# Tuning a minibinder for a DUF503 protein

The target is a DUF503 domain-containing protein from Anaerolineaceae.

Target sequence: MVIGILTLHIEIPGCRSLKEKRSQIKPVLTRLHREFNLSTAELDLQDHRSQAVIGAALLTSDRNVAQASLMNVLTYFENHWPDLPVLQHQIELI

Starting binder sequence: ESEFSGEDFNRLQKKMLAFYGAKEEDREEKLEELLKAFDRVAKGLSEEERESLEEVYQRLIERFAQ

Backbone model:
């Protein structure tokens, strides 16, 4: 068994309040959860108005499935939210 | 994906993510929540499956033991 974790450090350009940021981020987390059947959450920078760190996690017996699924999440995010630049990403298999 | 799907499994996975992202001051609380979620899943597992899952959360804990 492994847990695969994708971390996305993203920018929300022009976002001026934490309320506005959360309204932008919550739909992203929900859609990634539903689309890929994996867990999602905001991991860091909760007090930052224009940046966020979001995570996706998949617990599986197959390291190749974990790696491929999380790469697909990254690609999907970039394709569907090009207005939210990815400043940095990391995939970790624990 | 196989035998590790369902409500308790999804909750466990979510608690692992919460622990991974926890700040230092919250980590002990998130660990307690993770262990409760693990116990619920472990009741339905074979000994081999349980040991395999235990290895994951041990590695996760050890990652933050610095």

All structures and binding outcomes here are computed predictions, not measurements.

## Round 1: F4L+F9H+Y20N+L53F

Binder F4 rests on target M1, and F9 and L53 on target L59. Y20 lies against target I5, L43 and I94 and hydrogen-bonds to E92. Which way do these substitutions shift affinity?

Sharply downward, by prediction, and no reliable bound arrangement emerges. Polar residues at 9 and 20 may cover the greasy surface poorly, though no single substitution can be blamed. The starting design remains the current lead.

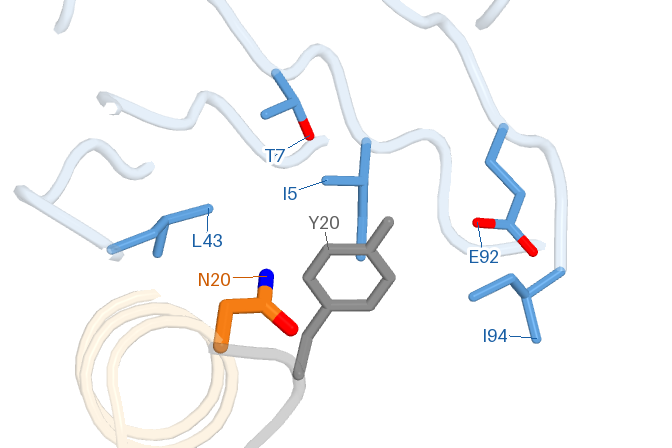
Y20N, overlaid on the earlier pose near target I5, L43 and E92, with the old side chain gray, the new one orange and target residues blue. The close-ups each come from a single predicted structure, whose polar contacts are dashed; the text goes by what most predictions agree on, which may be fewer bonds.

## Round 2: E1S+E3V+M16A+S52D

Binder E1 and E3 have no lasting contacts, M16 touches target I3 and L59, and S52 hydrogen-bonds to the target M1 backbone. Does this set weaken the interaction?

No, the modelled interaction tightens, and all four carry forward. S1 stays free, V3 meets target L58, A16 only grazes I3, and D52 rests on M1. Binder S2 and F4 gain backbone hydrogen bonds with target T60 and L59, while K14 loses its bond to target S39. A better anchored N-terminal loop may explain the gain.

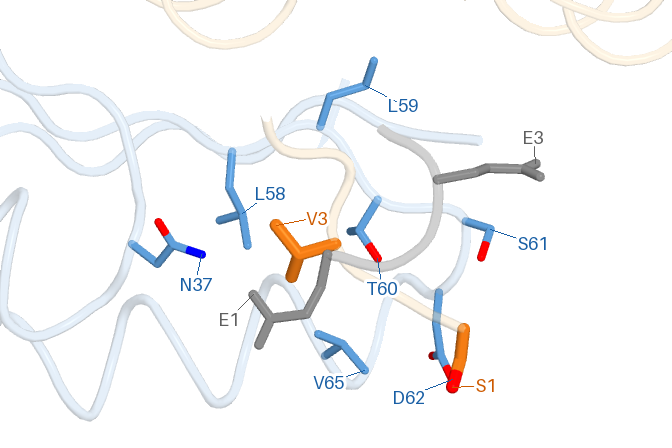
E3V and E1S near target L58 to D62, with the old binder overlaid on the new pose.

## Round 3: K14Q

Binder K14, in the first helix, now just brushes target S39 and T40. True or false: with K14Q, the binder holds the target less well than the current lead?

True, it is predicted to bind less well, so K14 stays. Q14 touches target S39 and hydrogen-bonds to the T40 backbone, but binder N10 loses a bond to S39 and V3 leaves target L58. The new bond may not repay those losses.

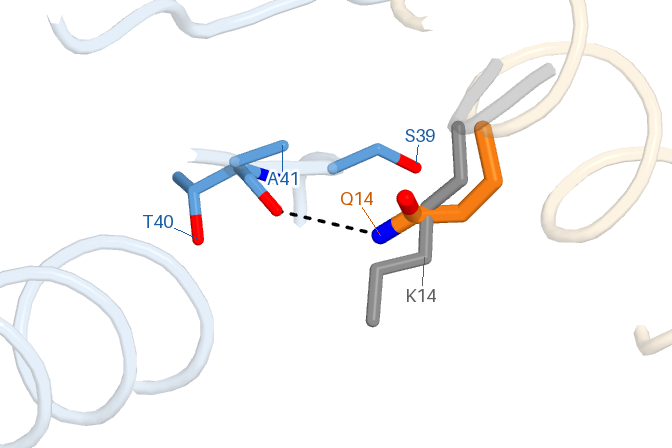
K14Q beside target S39, T40 and A41.

## Round 4: S1T+S2P+L53Y+R59Q

Binder S1 is free, and the S2 backbone bonds to target T60. L53 covers target M1 and L59, while R59 bonds to the M1 backbone and touches I94. What are these substitutions likely to do to binding?

Likely diminish it greatly; no dependable complex is predicted, and the set is dropped. Proline lacks a backbone NH and could disrupt the loop's bonding, while tyrosine could crowd position 53, but neither is tested alone.

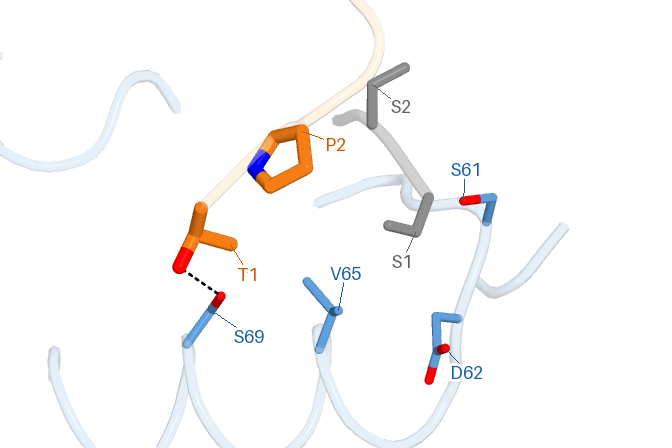
S2P and S1T near target S61, D62 and V65.

## Round 5: L17F+Y20F

Binder L17 sits on the target's strands, against T40, A41, L43 and G55 to A57. Y20 touches target I5, T7 and I94 and bonds to E92. In which direction does this pair move affinity?

Downward; predicted affinity falls steeply, with no trustworthy pose, and the current lead stands. A rigid ring may fit poorly where leucine nestles, and F20 lacks a hydroxyl to offer target E92. Either could matter.

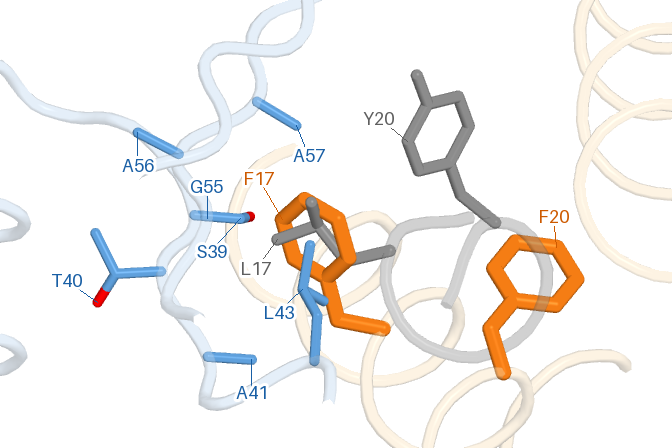
L17F and Y20F near target T40, A41, L43 and A57.

## Round 6: F4K+L17Q

Binder F4 lies on target M1, L59 and T60 and pairs its backbone with L59. L17 occupies the patch around target A41 and A57. Does this pair weaken the interaction?

Yes, severely in the prediction, which finds no convincing placement for the binder. Both substitutions put polar groups on largely nonpolar surfaces, where shedding water is probably costly. Neither is kept.

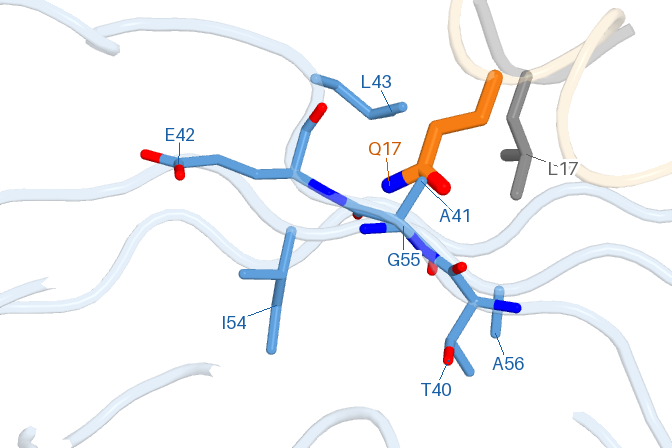
L17Q, overlaid on the earlier pose, near target T40, A41, L43 and G55.

## Round 7: N10K+Q13I

Binder N10 and Q13 both hydrogen-bond to target S39. Q13 also lies along target A57 to L59 and bonds to the L59 backbone. True or false: this variant binds less well than the current lead?

False; it is expected to bind about as well, and the current lead is retained. K10 keeps the backbone bond to target S39, reaches H33 and bonds to N37. I13 gives up glutamine's hydrogen bonds but adds contact with target I3. Gains and losses appear to balance.

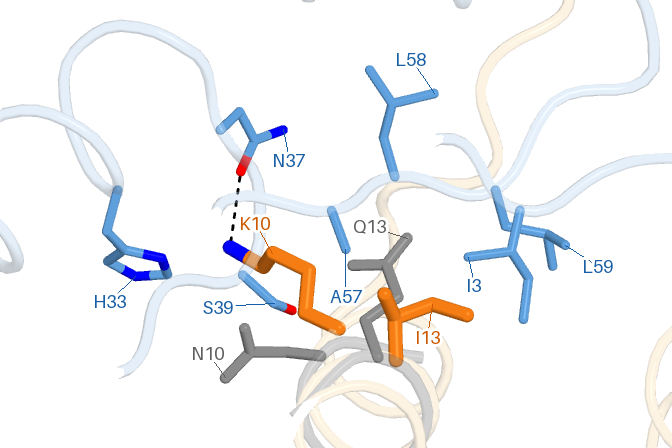
Q13I and N10K near target I3, N37, S39 and L59.

## Round 8: E51K

Binder E51, in the third helix, has no persistent contact with the target. What is reversing its charge likely to do to binding?

Likely next to nothing, and the substitution is not adopted. K51 also stays clear of the target, which probably explains why its charge matters so little.

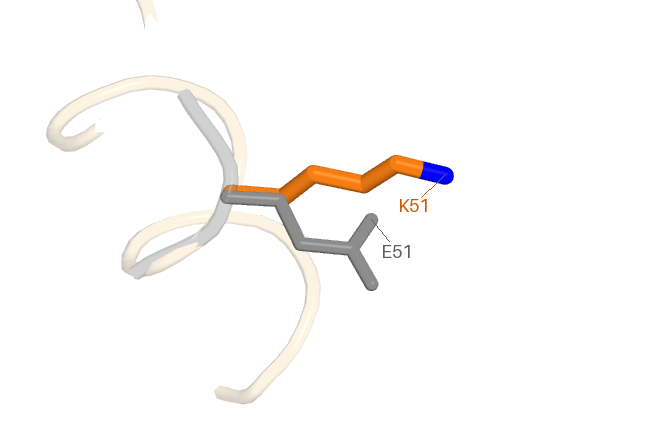
E51K, with no target residue close enough to draw.

## Round 9: L12F

Binder L12, in the first helix, only skims target L59. Which way does L12F shift affinity?

Upward; affinity likely rises, and F12 joins the current lead. The ring settles against target L59, and binder S2 gains a further hydrogen bond to target T60. The larger side chain probably buries nonpolar surface that leucine could hardly reach.

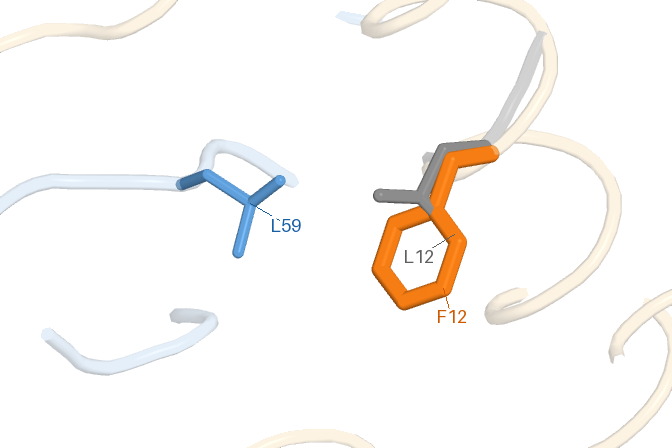
L12F beside target L59.

## Round 10: F4M+S5T+Q13W+R63H

Binder F4 contacts target M1 and L59 to S61, and S5 grazes target N37. Q13 bonds to target S39 and L59, and R63 forms a salt bridge with target E92. Does this set weaken the interaction?

Yes, the computed interaction is far weaker, and the set is discarded. The binder shifts: M4 and T5 make no lasting contact, and S2 loses its bonds to target T60 and S61. W13 lies on the target without hydrogen bonds, and H63 offers target E92 a hydrogen bond instead of a salt bridge. Release of the loop is a plausible cause.

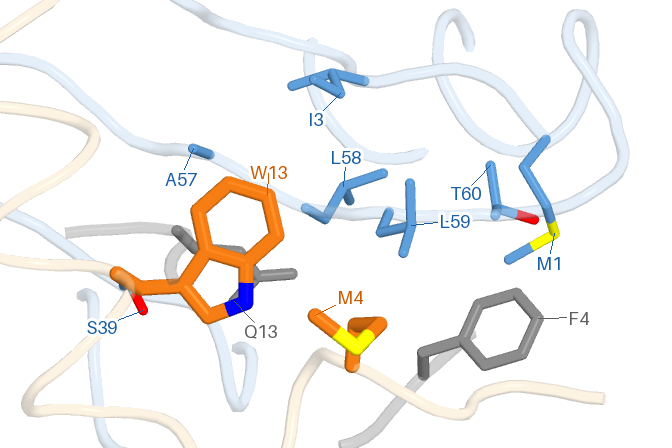
Q13W and F4M near target M1, I3, S39 and L59.

## Round 11: V3N+F4W+L17G+L53A

Binder V3 touches target L58, F4 and L53 share target M1 and L59, and L17 covers the patch around target A57. True or false: this variant binds less well than the current lead?

True, it is predicted to bind far less well, with no credible pose, so nothing carries forward. Glycine and alanine remove nonpolar bulk, and glycine also destabilizes helices. The polar N3 or oversized W4 may contribute too.

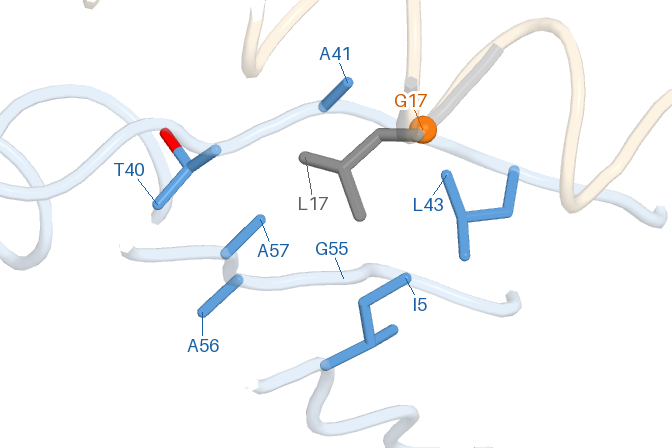
L17G, overlaid on the earlier pose, near target A41, L43 and A57.

## Round 12: S2K

Binder S2 hydrogen-bonds to target T60 and S61, mostly through its backbone. What is S2K likely to do to binding?

Likely very little, and S2 stays. K2 loses serine's side-chain bond but keeps backbone bonds to both target residues, suggesting that the main chain does most of the work here.

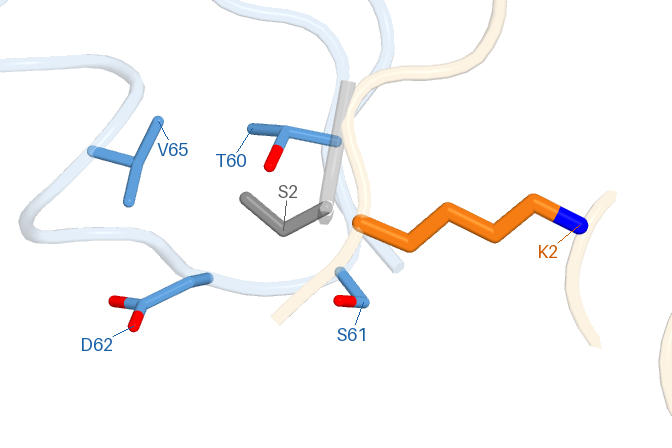
S2K near target T60, S61 and D62.

## Round 13: F9Y+F12M+V56A+R63K

Binder F9 and F12 rest on target L59, V56 spans target M1 to I3, and R63 pairs with target E92. In which direction does this set move affinity?

Downward; affinity likely drops, and the current lead holds. Y9 and K63 preserve their contacts, but M12 leaves target L59, A56 no longer reaches target V2, and the S2 hydrogen bonds vanish. Thinner nonpolar packing and a looser loop may both be responsible.

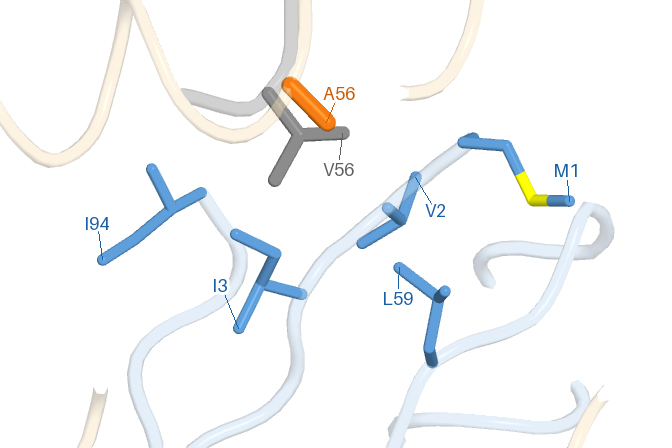
V56A near target M1, V2 and I3.

## Round 14: S2H+L60V

Binder S2 bonds to target T60 and S61, and L60 leans on target I94. Does this pair weaken the interaction?

Yes, the predicted interaction weakens, so both are dropped. H2 keeps backbone bonds to those target residues, while V60 only grazes target I3 and I94. Since lysine is tolerated at position 2, the shorter valine is the likelier cause, though it is not isolated.

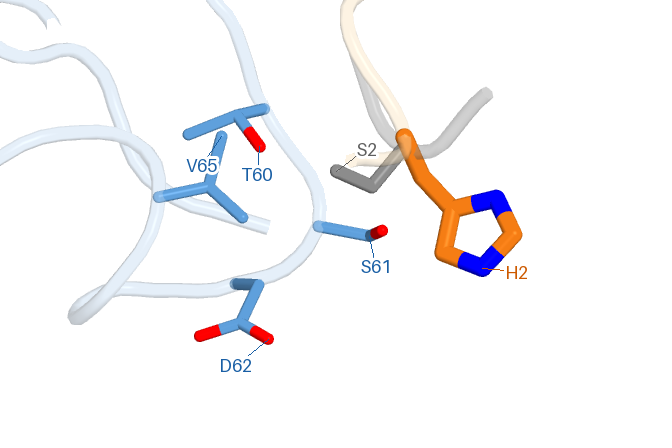
S2H near target T60, S61 and D62.

## Round 15: F4H+F9Q+K23Y+R63Q

Binder F4 and F9 both cover target L59, while K23 and R63 form salt bridges with target D44 and E92, respectively. True or false: this variant binds less well than the current lead?

True, modelled binding is much poorer, and the set is rejected. The binder moves, none of the new residues holds a contact, and the S2 bonds disappear. Losing nonpolar cover and charge pairing together probably unseats it.

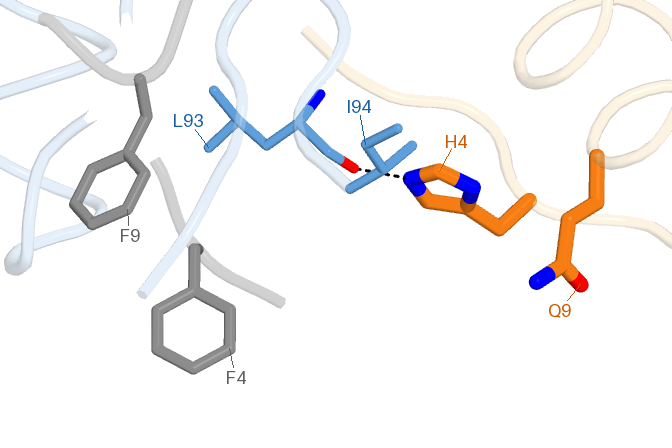
F4H and F9Q with target L93 and I94, the old binder overlaid on the new pose.

## Round 16: F9V+Y20R

Binder F9 rests on target L59. Y20 touches target I5, T7 and I94 and hydrogen-bonds to E92. What is this pair likely to do to binding?

Likely enhance it, and both are kept. V9 still reaches target L59. R20 stays on target I5, bonds to Q90 and forms a salt bridge with E92, while binder L60 and R63 gain contact with target I3 and I94, respectively. Arginine's reach and charge plausibly suit this site, although V9 may share the credit.

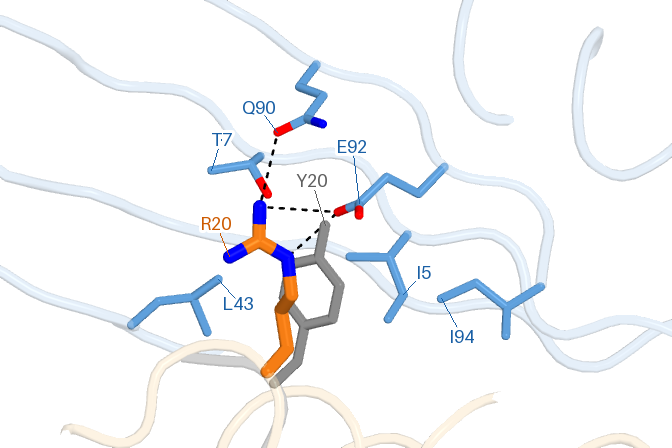
Y20R near target I5, Q90 and E92.

## What the target wants

The best design overall carries E1S+E3V+F9V+L12F+M16A+Y20R+S52D and is predicted, in a confidently modelled complex, to bind far better than the start.

Final binder sequence: SSVFSGEDVNRFQKKALAFRGAKEEDREEKLEELLKAFDRVAKGLSEEEREDLEEVYQRLIERFAQ

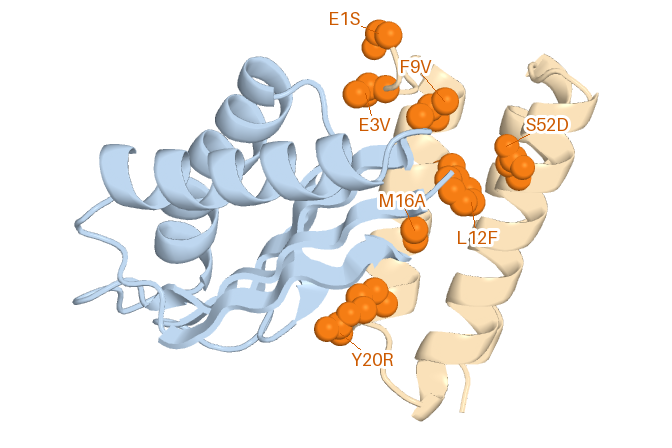
The final complex, with the target pale blue, the binder pale orange and side chains that differ from the start as orange spheres.

The predictions favor nonpolar cover for target L59 from binder F4, V9, F12 and L53, with phenylalanine preferred over leucine at 12. They also favor leucine at 17, on the patch around target A41 and A57, and V56 and L60 against target M1 to I3 and I94. Every variant replacing F4, L17 or L53 fares far worse, although always alongside other substitutions.

Around this core, the favored binder lays its N-terminal backbone along target L59 to S61, with V3 on target L58. Binder N10 and Q13 bond to target S39, though a lysine and isoleucine pair does about as well. R59 bonds to the target M1 backbone, and long, positive side chains at 20 and 63 meet target E92.

The predictions argue against polar groups in the nonpolar core, shrinking positions 12, 17, 53, 56 or 60, glutamine at 14, and anything that pulls the N-terminal loop off the target.